Side chains at the interface of a nanobody and a SnoaL-like domain

One serine, on a helix of a SnoaL-like domain protein from an unclassified Marinobacterium, takes hydrogen bonds from three residues of our starting nanobody. Beside it lies a small nonpolar patch, with several acidic side chains nearby. All the structures and binding effects we discuss are computed predictions, not measurements.

Target sequence: MNQTSVKQYVELFENLTPDSVTQFESLVTPDVRFADPFNDVRGFSKMCEILTDMFERSEDPSFTVFEWCEQPEAAYVRWEFRAKLPVLGVFTTEGVSRLSINESGLITEHLDYWDSAPLYMKLPLLGRILRSIKAKMALPS

Starting nanobody: QLQLVESGGGLVQAGGSMRLSCAASRNISTLRMGWHRQAPGKQRELVAKIFFTDIDYADSVKGRFTISRDNTKNTVYLQMNSLKVEDTAVYYCAAKDVRKEDYYWGQGTQVTVSS

In silico complex, binder last:
Amino acid sequence: MNQTSVKQYVELFENLTPDSVTQFESLVTPDVRFADPFNDVRGFSKMCEILTDMFERSEDPSFTVFEWCEQPEAAYVRWEFRAKLPVLGVFTTEGVSRLSINESGLITEHLDYWDSAPLYMKLPLLGRILRSIKAKMALPS
Amino acid sequence: QLQLVESGGGLVQAGGSMRLSCAASRNISTLRMGWHRQAPGKQRELVAKIFFTDIDYADSVKGRFTISRDNTKNTVYLQMNSLKVEDTAVYYCAAKDVRKEDYYWGQGTQVTVSS
């Protein structure tokens, strides 16, 4: 694991703008896997498409990295994402990313793990059903 | 609210080269950009498209045309080499946002290839 590569990657995400998305090219392999609760794609341009879509669908999206730990071929990064969504207002979520890293220090996989259910719960009708199900599954308060 | 202005067209002899430019009114780094062309009496057809590192060409121009861009100048280029008479057309610059279906179009620039 190249510790400098993880630090650079994390810093690029924390300072991400539409113009800086291209800077990931030097940090990932051309066939990088990028996955989250909605997407699972391969290819740098596909990764860029997902990041660009985030800027098109939200206002002032930002990541705050709390901590990370490194292994020889991987890193685990704990973060918070915050953005203002149209109609729905401010959205925040916490998550963990598993980054796979090759011997050259390039990211080969970026897998995002976070709870997307709060977004679905904001939908009309479907949201009420989902909230009801969640209430039945939870311990009584 | 994206304006696209093409330039660089004109008359060229077959076998010659020409470079088209498309100046955009705002940053293009995250847009899908491309060139289309329309010959007289024919439908508009895709020539080349570019999005980050993804580049694609129509079969009829592959190996002869090269699309590129300079994000610092908000400009997309089409380098056309080994031009043929059948490349004669009005060439249009096109752009779209990733999620949107509709394209923004330029006014077009005429390319005429004489034998």

Numbering runs sequentially along each chain, with no antibody scheme. The serine is the target's S45, held by the nanobody's CDR2 loop, while CDR1 reaches target D19 and E49, and CDR3 lies along the helix from E49 to R57. Each round compares a variant with the parent, the best design so far.

S29P+V98T: keep or toss, binding-wise? Toss; predicted binding worsens. In the parent, S29 of CDR1 hydrogen-bonds to target D19, and V98 of CDR3 rests against target E49 and T52, with a backbone hydrogen bond to E56. The variant cannot be placed reliably on the target. Proline removes a hydroxyl and constrains the loop, while threonine makes a nonpolar contact partly polar, so either could be responsible.

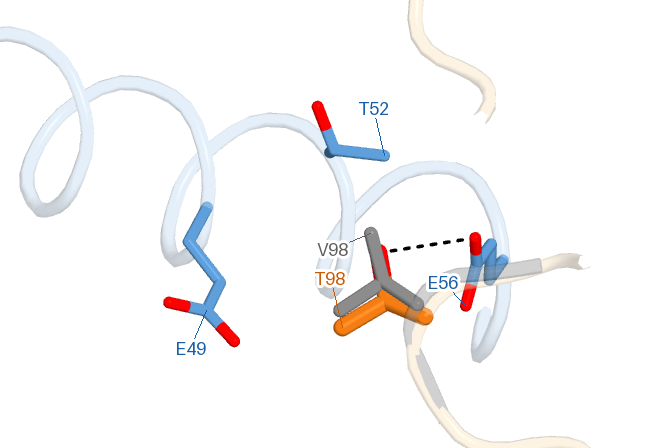
V98T beside target E49, T52 and E56, with the old side chain gray, the new one orange and target residues blue. These views use one predicted model apiece and draw its polar contacts as dashes; the description keeps to bonds found in a majority of the models.

Is R32L something I'd regret ordering? Probably; computed binding gets worse. R32 in CDR1 forms a salt bridge with target E49, and with leucine there, no dependable complex emerges. Leucine offers a carboxylate neither charge nor a hydrogen bond, which likely explains the loss.

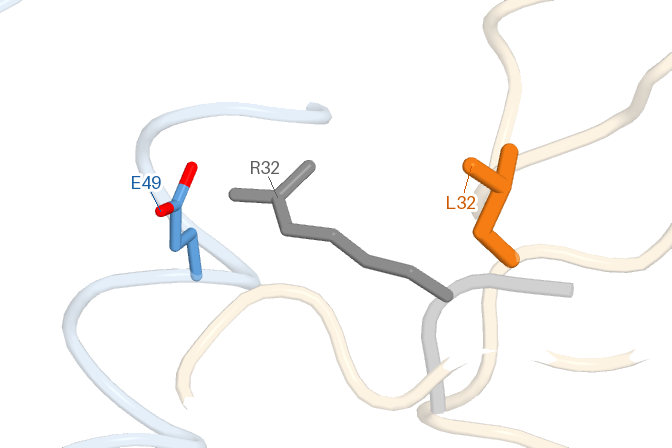
R32L beside target E49.

Is N27K deleterious to binding? No; it is predicted to be advantageous. N27 in CDR1 hydrogen-bonds to target D19, whereas lysine lies against that aspartate and forms a salt bridge. A long, positively charged side chain seems the better partner for this acid. N27K joins the parent.

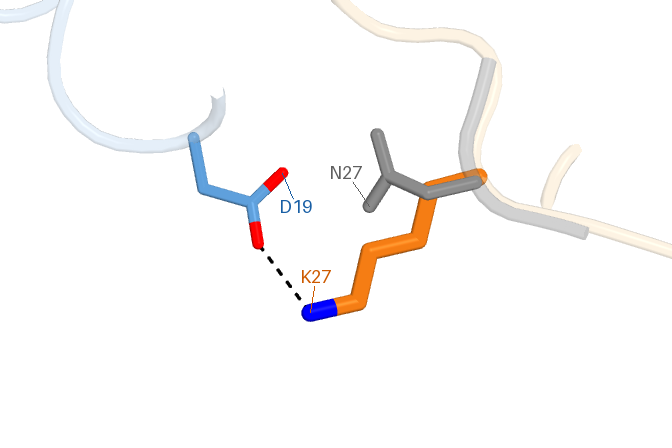
N27K beside target D19.

Relative to the parent, is F52A a tighter or a looser binder? Far looser, by prediction. F52 in CDR2 spreads its ring over target V21, T22, S45 and C48. The alanine variant has no trustworthy placement, presumably because a methyl group covers so little of that patch.

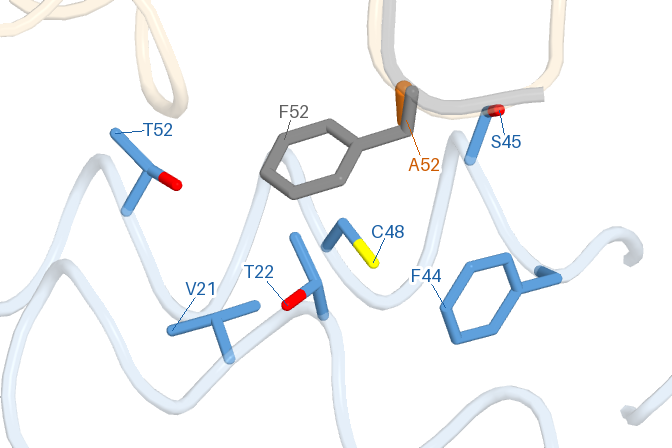
F52A, overlaid on the parent's pose, with target V21, T22, F44, S45, C48 and T52.

Do we keep or toss D97G? Keep; modelled binding improves. D97 in CDR3 holds its negative charge close to target E56. Glycine hardly meets that glutamate, and the neighboring binder residue V98 gains contact with target D53. Relief of charge repulsion is the likely reason, perhaps helped by a more flexible loop. We carry D97G forward alongside N27K.

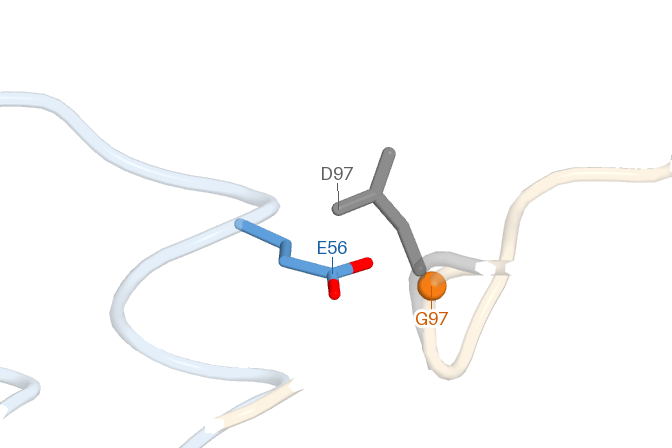
D97G beside target E56.

Would I regret ordering R32M? Probably; binding is expected to weaken. The salt bridge to target E49 disappears, and methionine finds no lasting partner. The binder's T53 also loses contact with target E25. Methionine has much of arginine's length, so reach without a polar tip appears insufficient.

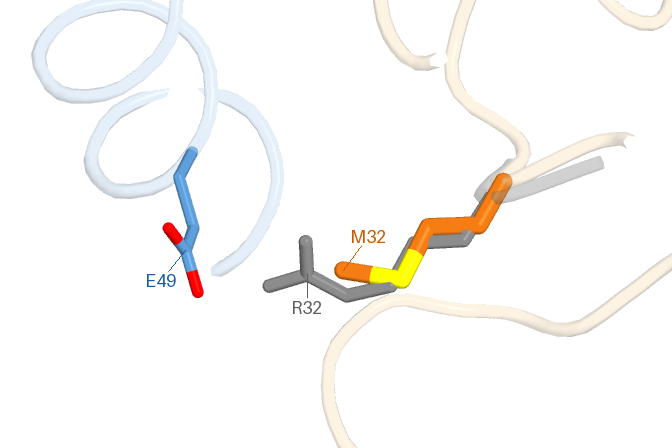
R32M beside target E49.

Is R99N deleterious? No, it is about neutral in the prediction. R99 in CDR3 lies against target D53 and R57, forming a salt bridge with the first while sharing the positive charge of the second. Asparagine hydrogen-bonds to both and has a backbone hydrogen bond to target E56. Giving up an attraction and a repulsion together may be an even trade. The parent retains R99.

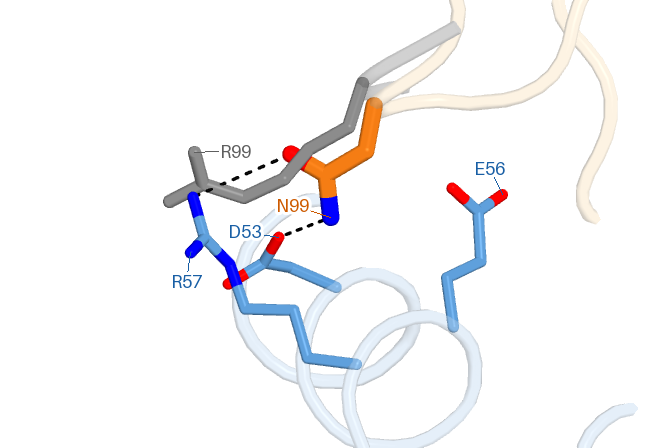
R99N with target D53, E56 and R57.

Does F51W bind more tightly or more loosely than the parent? Much more loosely, as modelled. F51 in CDR2 sits against target E49 and makes a backbone hydrogen bond to S45. With tryptophan, the binding arrangement becomes uncertain. The larger ring may not fit while the backbone stays within reach of that serine.

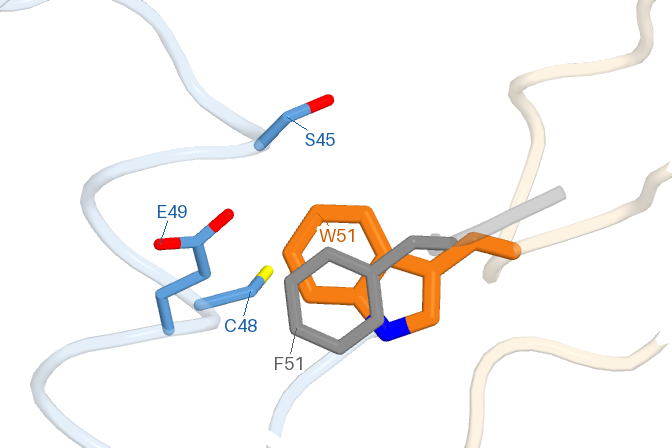
F51W with target S45, C48 and E49.

K27R+F51Y: keep or toss? Toss; predicted binding falls sharply. The parent's K27 pairs with target D19 and its F51 meets S45 and E49, but the variant gives no reliable contacts to compare. Arginine preserves the charge, which makes tyrosine's added hydroxyl a natural suspect, though this round cannot separate the two substitutions.

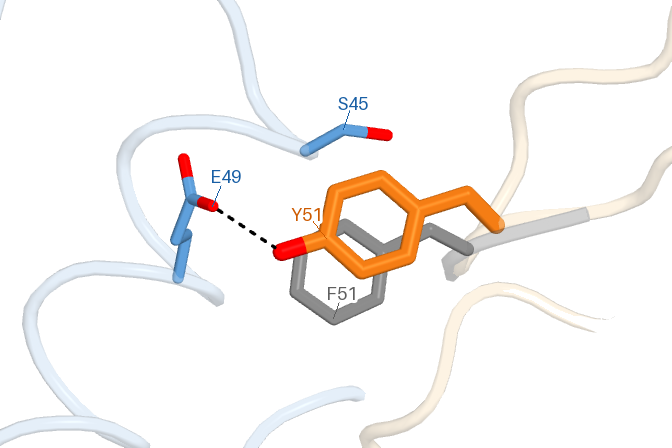
F51Y with target S45 and E49.

Is R32N+V98H an order I'd regret? Very likely; computed binding is far worse. The binder's R32 bridges to target E49, and its V98 nestles against E49, T52 and D53. The variant settles into no convincing position. Asparagine may be too short to reach the glutamate, and histidine too bulky for the valine's place, but the blame cannot be divided.

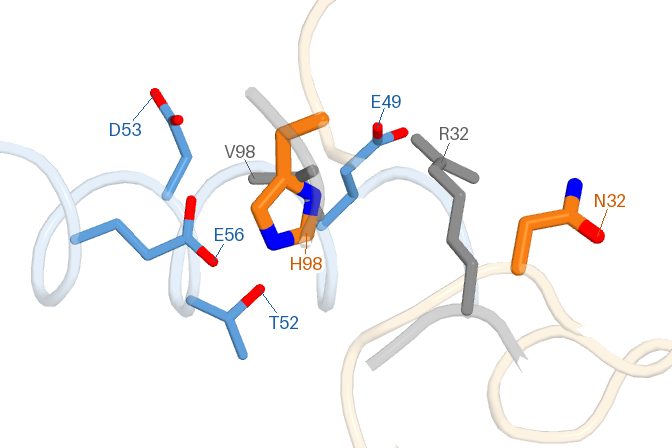
R32N+V98H with target E49, T52, D53 and E56.

Is F51H+V98Y deleterious to binding? Yes, severely so in the prediction. The parent's F51 and V98 both lean on target E49, from different loops, and replacing them leaves the complex poorly defined. A more polar ring at the first position, a much larger side chain at the second, or both could spoil that fit.

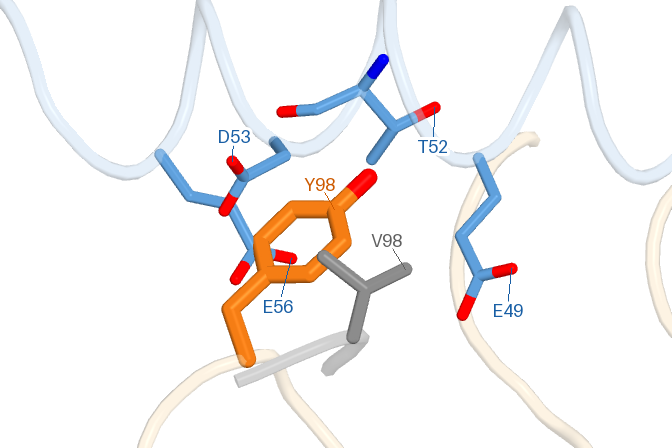
V98Y, overlaid on the parent's pose, with target E49, T52, D53 and E56.

Is F52S tighter or looser than the parent? Its predicted binding is far looser. The ring that covers target V21, T22, S45 and C48 gives way to a small polar group, and the nanobody has no assured placement. As with alanine, lost nonpolar surface is the probable cause.

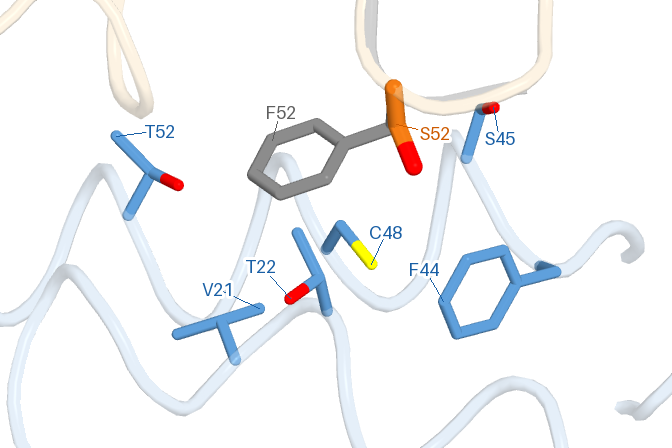
F52S, overlaid on the parent's pose, with target V21, T22, F44, S45, C48 and T52.

T30N+R32Y: keep or toss? Keep; computed binding improves. In CDR1, T30 touches target P18 and T52, while asparagine retains only T52. Tyrosine replaces the salt bridge to target E49 with a hydrogen bond. Perhaps position 32 needs a hydrogen-bond donor with long reach, which arginine and tyrosine have and leucine, methionine and asparagine lack. Still, the contacts do not explain the gain, and neither substitution can claim it alone. Both join the parent.

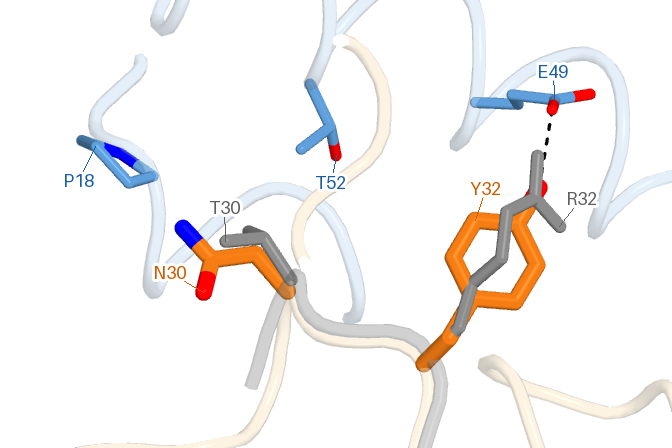
T30N+R32Y with target P18, E49 and T52.

Would I be sorry to order K27D+F52I? Probably; modelled binding gets much worse. Aspartate turns the salt bridge with target D19 into a meeting of like charges. Isoleucine still touches target F44, S45 and C48 but gives up V21 and T22. Elsewhere, binder S29 loses its hydrogen bond to target D19, and binder T53 its contact with F44. Binder N30 gains a hydrogen bond to the backbone of target P18, and binder F51 settles against S45, apparently without making up the difference. Repulsion and reduced coverage may both contribute.

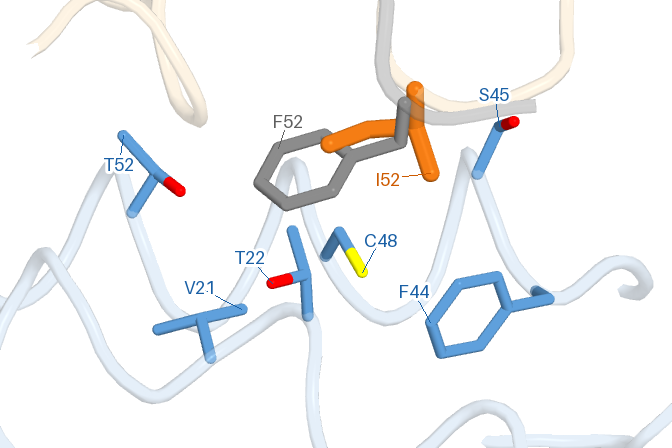
F52I with target V21, T22, F44, S45, C48 and T52.

Is S29Y deleterious? Yes, the predicted harm is large. Tyrosine keeps serine's hydrogen bond to target D19 and adds packing against P18 and D19, while binder F51 gains contact with target S45. Over in CDR3, however, V98 and R99 both lose their backbone hydrogen bonds to target E56. The bulky ring may shift the whole nanobody, so that a local gain costs more at a distance.

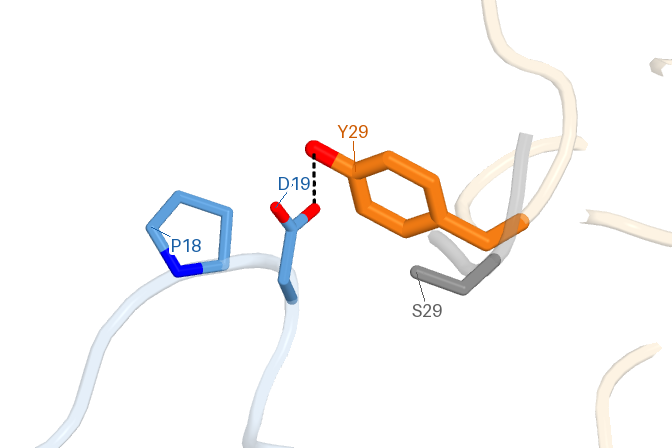
S29Y with target P18 and D19.

Relative to the parent, is F51S+D54E tighter or looser? Far looser, as computed. F51 and D54 in CDR2 both make backbone hydrogen bonds to target S45, and D54 adds a side-chain bond. No credible complex is found for the variant. Serine removes the ring that rests on target E49, and glutamate may overshoot S45; either could matter.

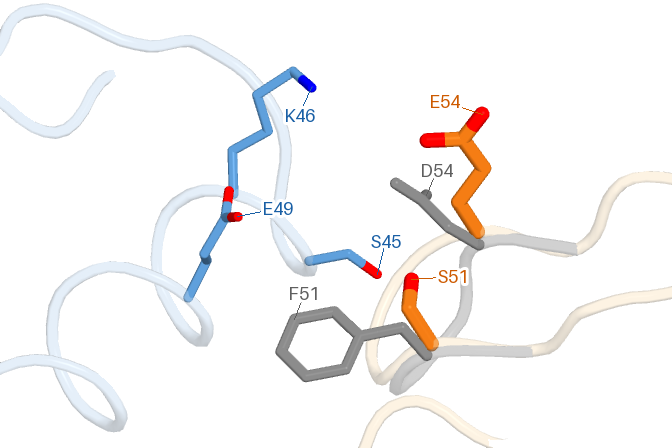
F51S+D54E, overlaid on the parent's pose, with target S45, K46 and E49.

The best design of the series is N27K+T30N+R32Y+D97G, predicted to bind far better than the start, with a confidently modelled interface.

Its sequence: QLQLVESGGGLVQAGGSMRLSCAASRKISNLYMGWHRQAPGKQRELVAKIFFTDIDYADSVKGRFTISRDNTKNTVYLQMNSLKVEDTAVYYCAAKGVRKEDYYWGQGTQVTVSS

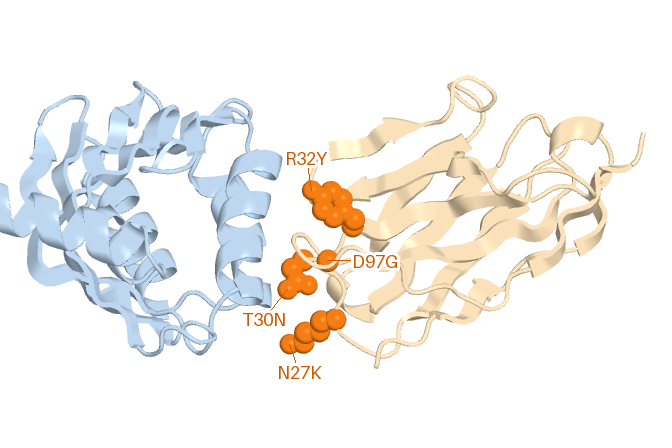
The final complex, with the target pale blue, the binder pale orange and the side chains that differ from the start as orange spheres.

So what does this target want from a binder? In CDR2, the predictions favor phenylalanine at 52 to cover target V21, T22, F44, S45 and C48, and phenylalanine at 51 against target E49. The binder's F51, T53 and D54 supply the hydrogen bonds around target S45.

In CDR1, they favor lysine at 27 and a small serine at 29, both facing target D19, and a long hydrogen-bond donor at 32 for target E49. The best combination tried pairs tyrosine there with asparagine at 30. In CDR3, they favor glycine at 97 and accept either arginine or asparagine at 99. A compact valine at 98 appears to suit the helix, though its replacements come only in pairs with other substitutions.

The predictions argue against acidic side chains facing target D19 or E56, purely nonpolar ones at binder position 32, extra bulk at 29 or 51, and shrinking the ring at 52.